# Shaping an antibody against a DUF1904 helical surface

An arginine projects from a helix of the target, a bacterial DUF1904 domain-containing protein, offering a binder both a charged tip and a long hydrocarbon stem. Around it lie another arginine, a histidine, leucines and acidic side chains. All structures and outcomes here are computed predictions, and none comes from an assay.

Target sequence: MPHLRFRAVPLDTLQQLSGPLLVDLCELTGGKPEFVTMERVESCWIRNGEPEAGFPFVELHWFARPQEMQDAAARLITRHLKQLLGDQTYVVVQVIPMVKSAYYSNGEHY

Starting antibody Fv: VH: QVQLVQSGAEVKKPGASVKVSCKASGYTYTSSYLNWMRQAPGQGLEWMGWITFFYGNKKYADKFQGRVTFTLDTSISTAYMELSRLRSDDTAVYYCAREHLYYYALAYWGQGTLVTVSS VL: DVVMTQSPLSLPVTLGQPASISCRSSQSLLSSNGFNDFHWYLQKPGQSPQLLIYKVSKRDSGVPDRFSGSGSGTDFTLKISRVEAEDVGVYYCMQAAQSPPTFGQGTKLEIK

Predicted starting complex, target first:
């Protein structure tokens, strides 16, 4: 159940990438598209006491996969953002493994 | 199974243009880079540039900037490379190749298209 | 542009003997935040290039285990533990760590 949370990404950018990124993630993982979710997280970035723009920071929450697939997924998310925002854009992807018995849908866990 | 099938050999005169097609089987073009290379007779491989389907991104090698154009027809899963103002040193085999999403290496290559430029 | 220099350019080998091909980059390929985007390809006579080794040392699907890759930074090596007749062709190294991607000049492997 991959869930992506995007910080410091413009809404129109996220709207553009959401379809193509979904296709690529499902091809990479073999997963079903209806199990992938994405959200934009509003954030205020601070440096030296002052607000700043921040940089694209993406959390990928998913049930753990082999390291090579994790690397591929992170690189894939990065490419989507750079293709829309420019090749010089600094992008961070943080992968957060989920525990099945701690993931509940409609009151029942995996 | 990924297959890239290119158009057939062409003979052109100097000053003409050529358009090479590359049809992908069983795939959606997404963020993967479709690369174009060429190989002159007896020479090594030379990168010409890449195109992506979904966002319309393209990059041309500096040597070909202004002479090469990459286009796509998504309805038939086909990419095109057009090289204009041909000269005799453009005689080469032209390849399309696509990255593997998992490895990000050029895992899938077309069979090549020989373009001969002669008077 | 990153220049990739292969050695040797011509490699005659007796069947069953080992072979080694080196590739040197003009700049370190470790400077990116990315991966070791260094790869080896084989172009058999009359064929398109085919991927052999990706990310320095990982064999592509269907590549025999007699092929191995190693290296880091500027120095990379492809080894064949026992050369077979089907290994004849031109071997290319490639970097994709920096734009534009660049290939080595090729190493032609032949059976003596």
């Amino acid at each position: 159940m991959p869930h992506l949370r995007f910080r410091a990404v413009p809404l129109d950018t996220l709207q553009q990438l959401s379809g193509p990124l979904l296709v690529d993630l499902c091809e990479l993982t073999g997963g079903k598209p209806e199990f992938v979710t994405m959200e934009r997280v509003e954030s205020c970035w601070i440096r030296n006491g002052e607000p700043e723009a921040g940089f694209p920071f993406v959390e990928l929450h998913w049930f753990a996969r082999p390291q090579e697939m994790q690397d591929a997924a992170a690189r894939l998310i990065t490419r989507h953002l750079k293709q829309l925002l420019g090749d010089q854009t600094y992008v961070v992807v943080q992968v957060i493994p989920m525990v099945k018995s701690a993931y509940y849908s409609n009151g029942e866990h995996y | 199974q990924v297959q890239l099938v290119q158009s057939g050999a062409e003979v052109k005169k100097p000053g003409a243009s050529v358009k090479v097609s590359c049809k992908a089987s069983g795939y959606t073009y997404t963020s993967s880079y479709l690369n174009w290379m060429r190989q002159a007779p007896g020479q090594g491989l030379e990168w010409m540039g890449w195109i992506t389907f979904f966002y319309g991104n393209k990059k041309y090698a500096d040597k070909f900037q202004g002479r090469v154009t990459f286009t796509l027809d998504t309805s038939i899963s086909t990419a095109y490379m057009e090289l204009s103002r041909l000269r005799s040193d453009d005689t080469a085999v032209y390849y399309c190749a696509r990255e593997h999403l998992y490895y990000y290496a050029l895992a899938y290559w077309g069979q090549g298209t020989l373009v001969t430029v002669s008077s | 542009d990153v220049v990739m220099t292969q050695s040797p350019l011509s490699l005659p080998v007796t069947l069953g003997q080992p072979a080694s091909i080196s590739c040197r980059s003009s700049q370190s390929l470790l400077s990116s935040n990315g991966f070791n985007d260094f790869h080896w390809y084989l172009q058999k006579p009359g064929q398109s290039p085919q991927l052999l080794i990706y990310k320095v040392s990982k064999r592509d699907s269907g590549v025999p285990d007699r092929f191995s890759g190693s290296g880091s930074g500027t120095d990379f090596t492809l080894k064949i533990s026992r050369v077979e007749a089907e290994d004849v062709g031109v071997y290319y190294c490639m970097q994709a760590a920096q734009s534009p991607p660049t290939f080595g000049q090729g190493t032609k492997l032949e059976i003596k």

The prefixes H: and L: mark the antibody's heavy and light chains, each numbered sequentially. Unprefixed residues, such as that arginine, R79, belong to the target. Each round is compared with the parent sequence, the best design so far.

## 1. H:Y55L

What happens when leucine replaces this CDR-H2 tyrosine?

Result: Predicted binding is reduced. H:Y55 rests against L17, P20, H80, Q83 and L84 and hydrogen-bonds to H80. Leucine is hydrophobic but has neither the broad ring nor the hydroxyl, which may explain the loss, although the variant cannot be placed reliably.

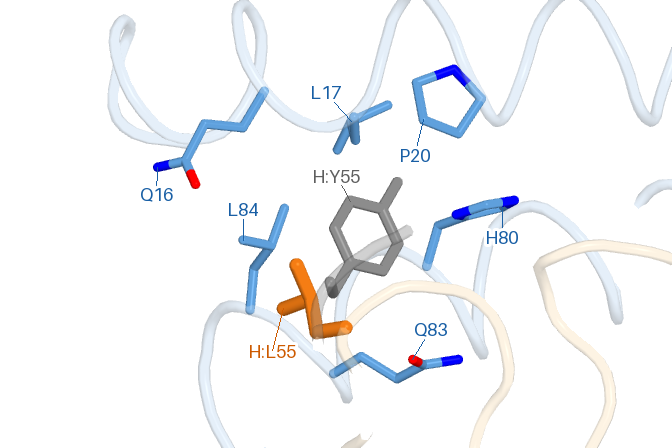
H:Y55L, with the old side chain gray, the new one orange, and target residues including P20, H80 and Q83 blue. In every panel, a dashed line is a polar contact in that particular model; only those that persist from model to model count as bonds in the text.

## 2. H:E99Y

How does tyrosine fare in place of this CDR-H3 glutamate?

Result: Predicted binding is greatly reduced. H:E99 forms a salt bridge with R79, which neutral tyrosine cannot reproduce. No dependable pose emerges, so lost charge pairing and added bulk both remain possible causes.

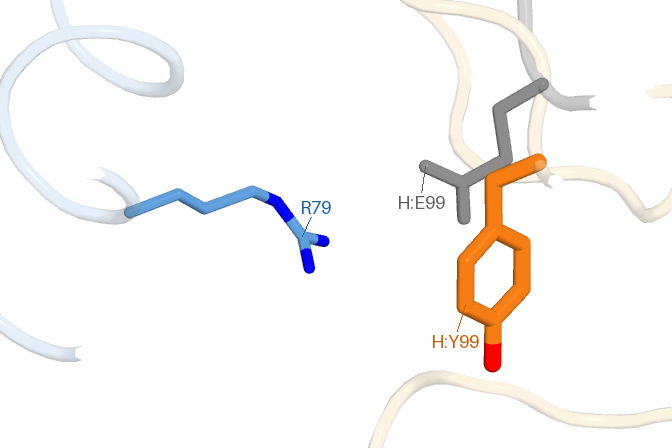
H:E99Y beside target R79.

## 3. H:Y33T

What does threonine do at this CDR-H1 position?

Result: The modelled interface deteriorates. H:Y33 lies against R79, while the shorter threonine hardly reaches it. Contacts also shift elsewhere: H:Y29 meets D24 and L28, and H:S31 loses its hydrogen bond to H80. Leaving R79 less covered is a plausible cost.

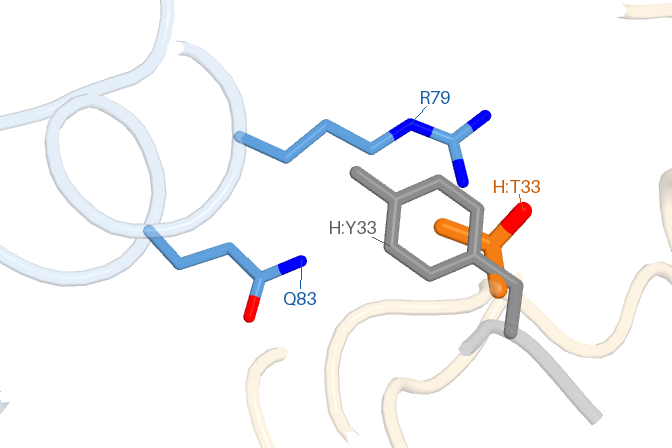
H:Y33T with target R79 and Q83.

## 4. H:Y104F

What follows from removing this CDR-H3 tyrosine's hydroxyl?

Result: Predicted binding is improved, and H:Y104F enters the parent sequence. Hydrogen bonds to the backbone of A72 and L76 disappear, but the ring keeps A72, R75 and R79 and now presses on L76. A helical backbone already makes its own hydrogen bonds, so burying a hydroxyl here may cost more than it returns.

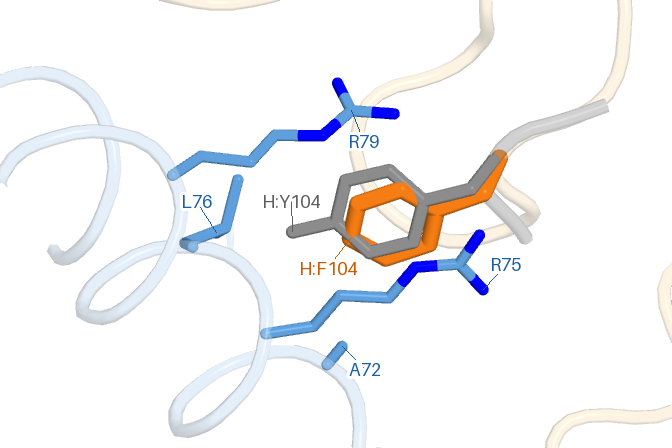
H:Y104F among target A72, R75, L76 and R79.

## 5. H:Y33A + L:D37Y

Suppose the heavy chain gives up a ring while the light chain acquires one?

Result: The modelled interface deteriorates sharply. H:A33 only grazes R79, and L:Y37 trades a salt bridge with R75 for marginal contact. H:E99 picks up R75, but H:F104 slips off L76 and R79. Looser engagement of both arginines probably matters, though the blame cannot be divided between the changes.

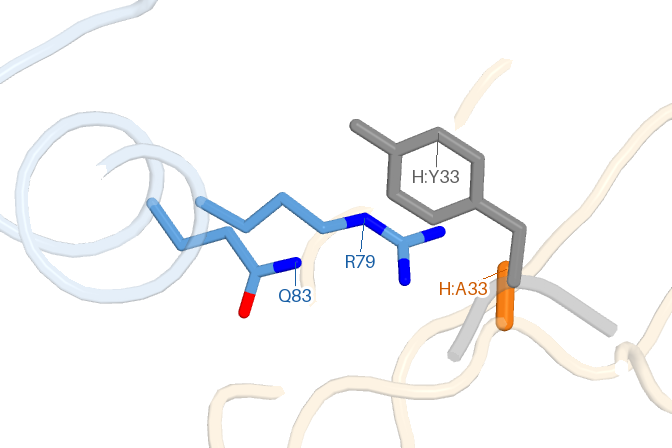
H:Y33A with target R79 and Q83.

## 6. H:S31Q + H:F104Q

How does glutamine serve at both of these positions?

Result: Predicted binding is much reduced. In the parent sequence, H:S31 hydrogen-bonds to D24 and Q83 and sits against H80, while H:F104 covers the helix from A72 to R79. Glutamine might crowd the first site and be too polar for the second, but there is no trustworthy pose to check.

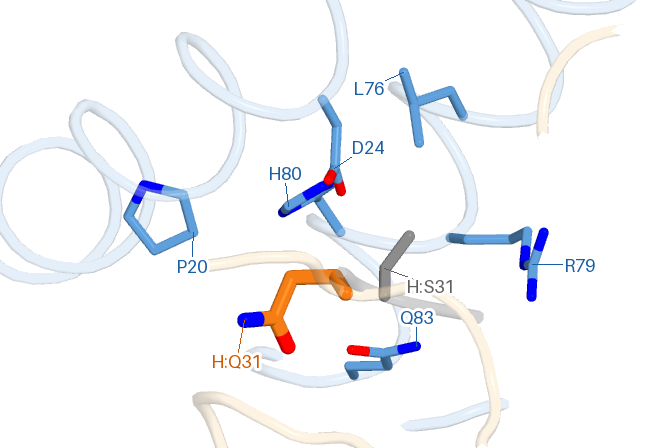
H:S31Q with target residues including D24, H80 and Q83.

## 7. H:L101F

What if this CDR-H3 leucine becomes aromatic?

Result: Predicted binding is essentially unchanged, so leucine stays. H:L101 touches D24, E27, L28 and L76, whereas phenylalanine retains only L28. H:Y29 moves onto D24 and L76, perhaps making up the difference.

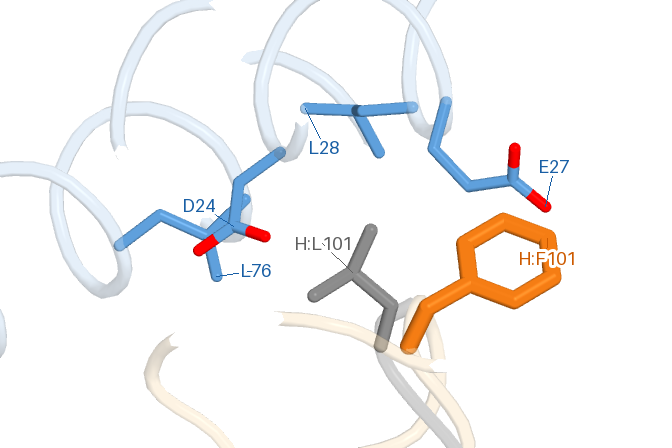
H:L101F among target D24, E27, L28 and L76.

## 8. H:S31K + L:Y54F

What comes of adding a lysine to CDR-H1 and removing a framework hydroxyl?

Result: The modelled interface deteriorates severely. H:K31 makes a salt bridge with E27 but abandons serine's contacts with D24, H80 and Q83. L:F54 loses the tyrosine's faint contact with E68. Together with round 6, this suggests that H:31 suits a small residue, although neither round isolates it.

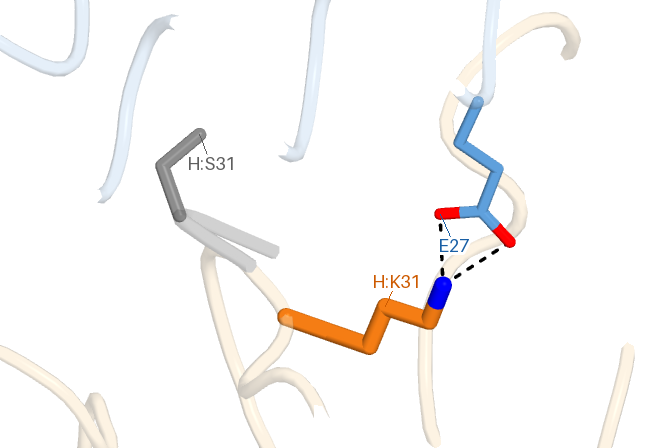
H:S31K near target E27, with the old binder overlaid on the new pose.

## 9. H:L101I

Does moving the branch point of this side chain matter?

Result: The modelled interface improves, and H:L101I is carried forward. Isoleucine keeps D24, E27 and L76 while letting go of L28 in this model. H:Y29 settles against D24 and L76, as in round 7, and also hydrogen-bonds to R79. Since isoleucine gains no partner itself, the benefit may come from how neighbouring residues fit around it.

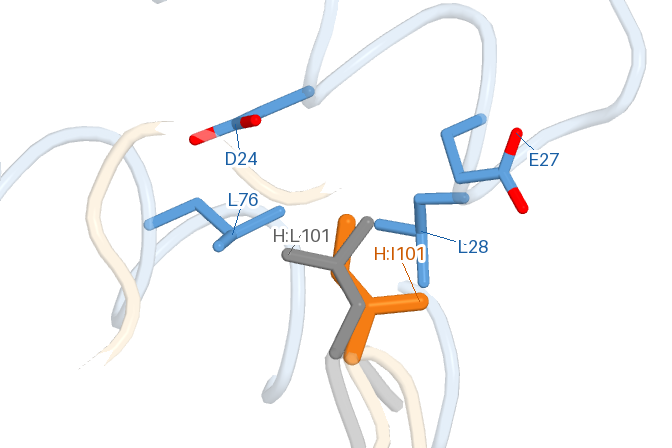
H:L101I among target D24, E27, L28 and L76.

## 10. L:K58N

What is the effect of a neutral residue at this CDR-L2 position?

Result: Predicted binding is about the same, and the parent sequence stands. The lysine's salt bridge to E68 vanishes, and asparagine finds no lasting partner. That pair may contribute little, or a new hydrogen bond from H:T28 to E27 may offset its loss.

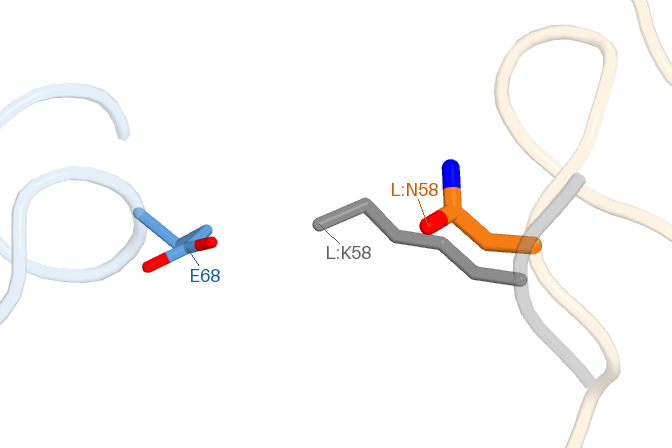
L:K58N beside target E68.

## 11. H:Y33E

How does an acid compare with the ring next to R79?

Result: The change leaves predicted binding effectively unchanged and is not kept. Glutamate still lies along R79 and adds a salt bridge. Given the outcome with threonine, reaching the arginine seems to count for more than whether a ring or a charge does so.

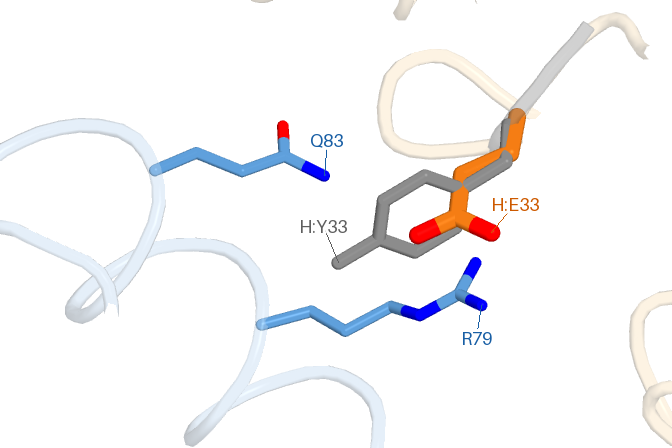
H:Y33E with target R79 and Q83.

## 12. H:Y55A

What happens with only a methyl group here?

Result: Predicted binding is reduced. Alanine keeps Q83 but loses P20, L84 and H80, including the hydrogen bond. H:T30 and H:F54 pick up H80, apparently without compensating fully. Like leucine in round 1, alanine points to a preference for tyrosine's ring, its hydroxyl or both.

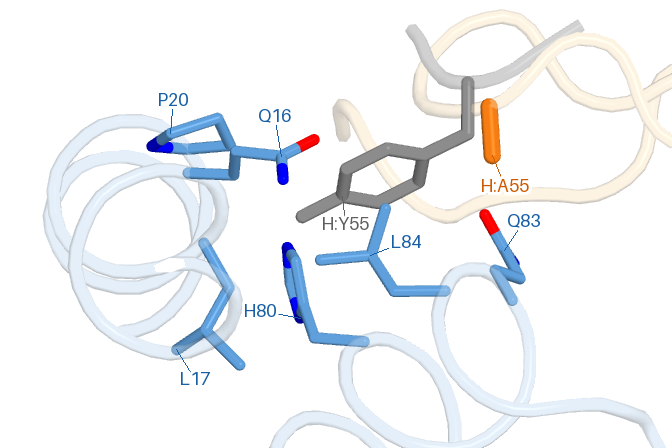
H:Y55A with target residues including P20, H80, Q83 and L84.

## 13. H:T30Q + H:Y102L

What do a longer polar residue in CDR-H1 and a smaller hydrophobic one in CDR-H3 do together?

Result: Predicted binding is improved, and both changes join the parent sequence. H:Q30 gives up threonine's side-chain hydrogen bonds, keeps its backbone bond to D24, and lies across P20, V23 and D24. H:L102 holds L28 and E68 but releases M69. Elsewhere, H:T28 hydrogen-bonds to E27 and L:K55 forms a salt bridge with E68. The gain may reflect this wider adjustment, and neither change can be credited alone.

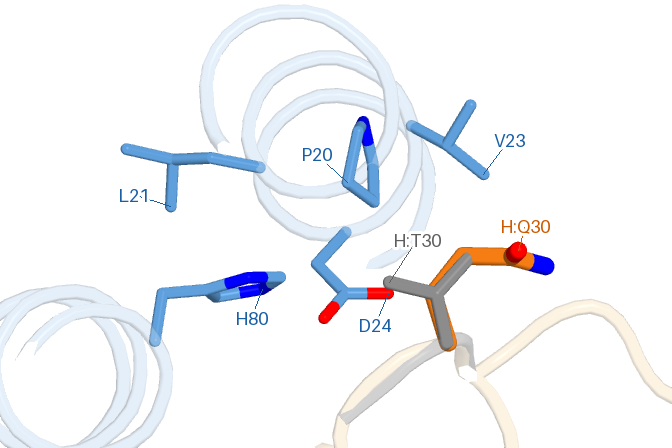
H:T30Q with target residues including P20, V23 and D24.

## 14. L:Y54W

How does a larger ring behave at this framework position?

Result: Predicted binding is practically unchanged, and tyrosine remains. L:Y54 now hydrogen-bonds to E68, whereas tryptophan merely brushes it, and the bridge from L:K55 to E68 also goes. As in round 10, polar contacts with E68 appear dispensable.

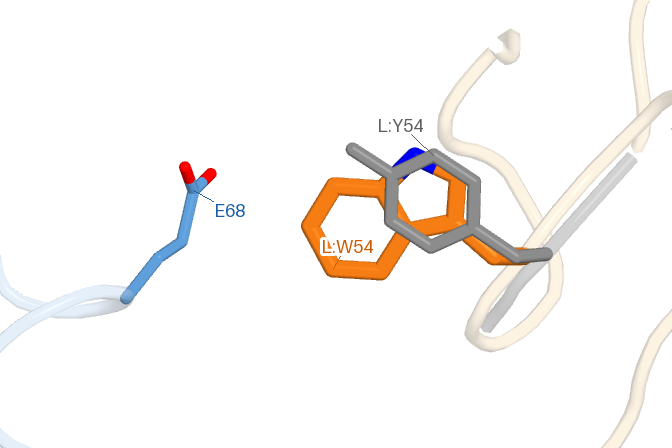
L:Y54W beside target E68.

## 15. H:N57I + L:D37F

What if both of these polar residues turn hydrophobic?

Result: The modelled interface deteriorates, and neither change is retained. H:I57 still touches Q83 but loses the hydrogen bond to its backbone. L:F37 meets R75 without a salt bridge, and L:F35 loses contact with that arginine. Nonpolar contact seems a poor substitute at one or both sites.

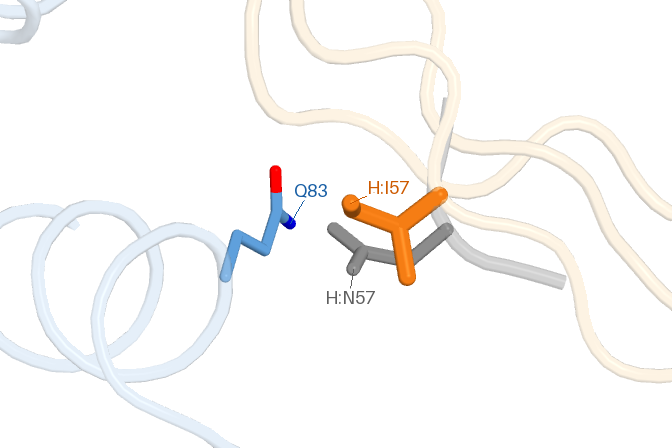
H:N57I beside target Q83.

## What the target wants from a binder

The best design comes from round 13 and carries H:T30Q + H:L101I + H:Y102L + H:Y104F. Its predicted binding is greatly improved over the start, and its interface is modelled with confidence.

Final sequence: VH: QVQLVQSGAEVKKPGASVKVSCKASGYTYQSSYLNWMRQAPGQGLEWMGWITFFYGNKKYADKFQGRVTFTLDTSISTAYMELSRLRSDDTAVYYCAREHILYFALAYWGQGTLVTVSS VL: DVVMTQSPLSLPVTLGQPASISCRSSQSLLSSNGFNDFHWYLQKPGQSPQLLIYKVSKRDSGVPDRFSGSGSGTDFTLKISRVEAEDVGVYYCMQAAQSPPTFGQGTKLEIK

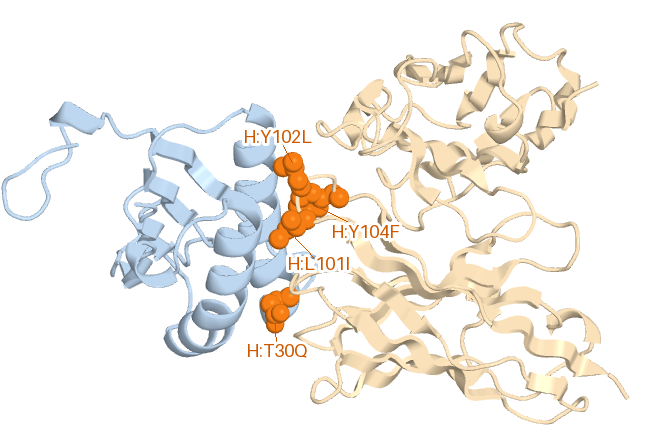
The final complex, with the target pale blue, the binder pale orange and side chains that differ from the start as orange spheres.

The predictions favor engaging the arginines with both charge and close packing. R79 takes an acid at H:99 and a side chain long enough to reach it at H:33, either tyrosine or glutamate. R75 pairs with aspartate at L:37, though that position is only ever changed alongside another.

Around A72, L76 and L28, the models favor nonpolar shapes: phenylalanine at H:104, isoleucine at H:101, and leucine at H:102 when accompanied by glutamine at H:30. Near H80 and Q83, they favor tyrosine at H:55 and, on less direct evidence, serine at H:31. The light-chain contacts with E68 are more forgiving.

The predictions argue against replacing the acids that face the arginines with aromatic rings, cutting H:33 or H:55 down to small side chains, and probably enlarging H:31.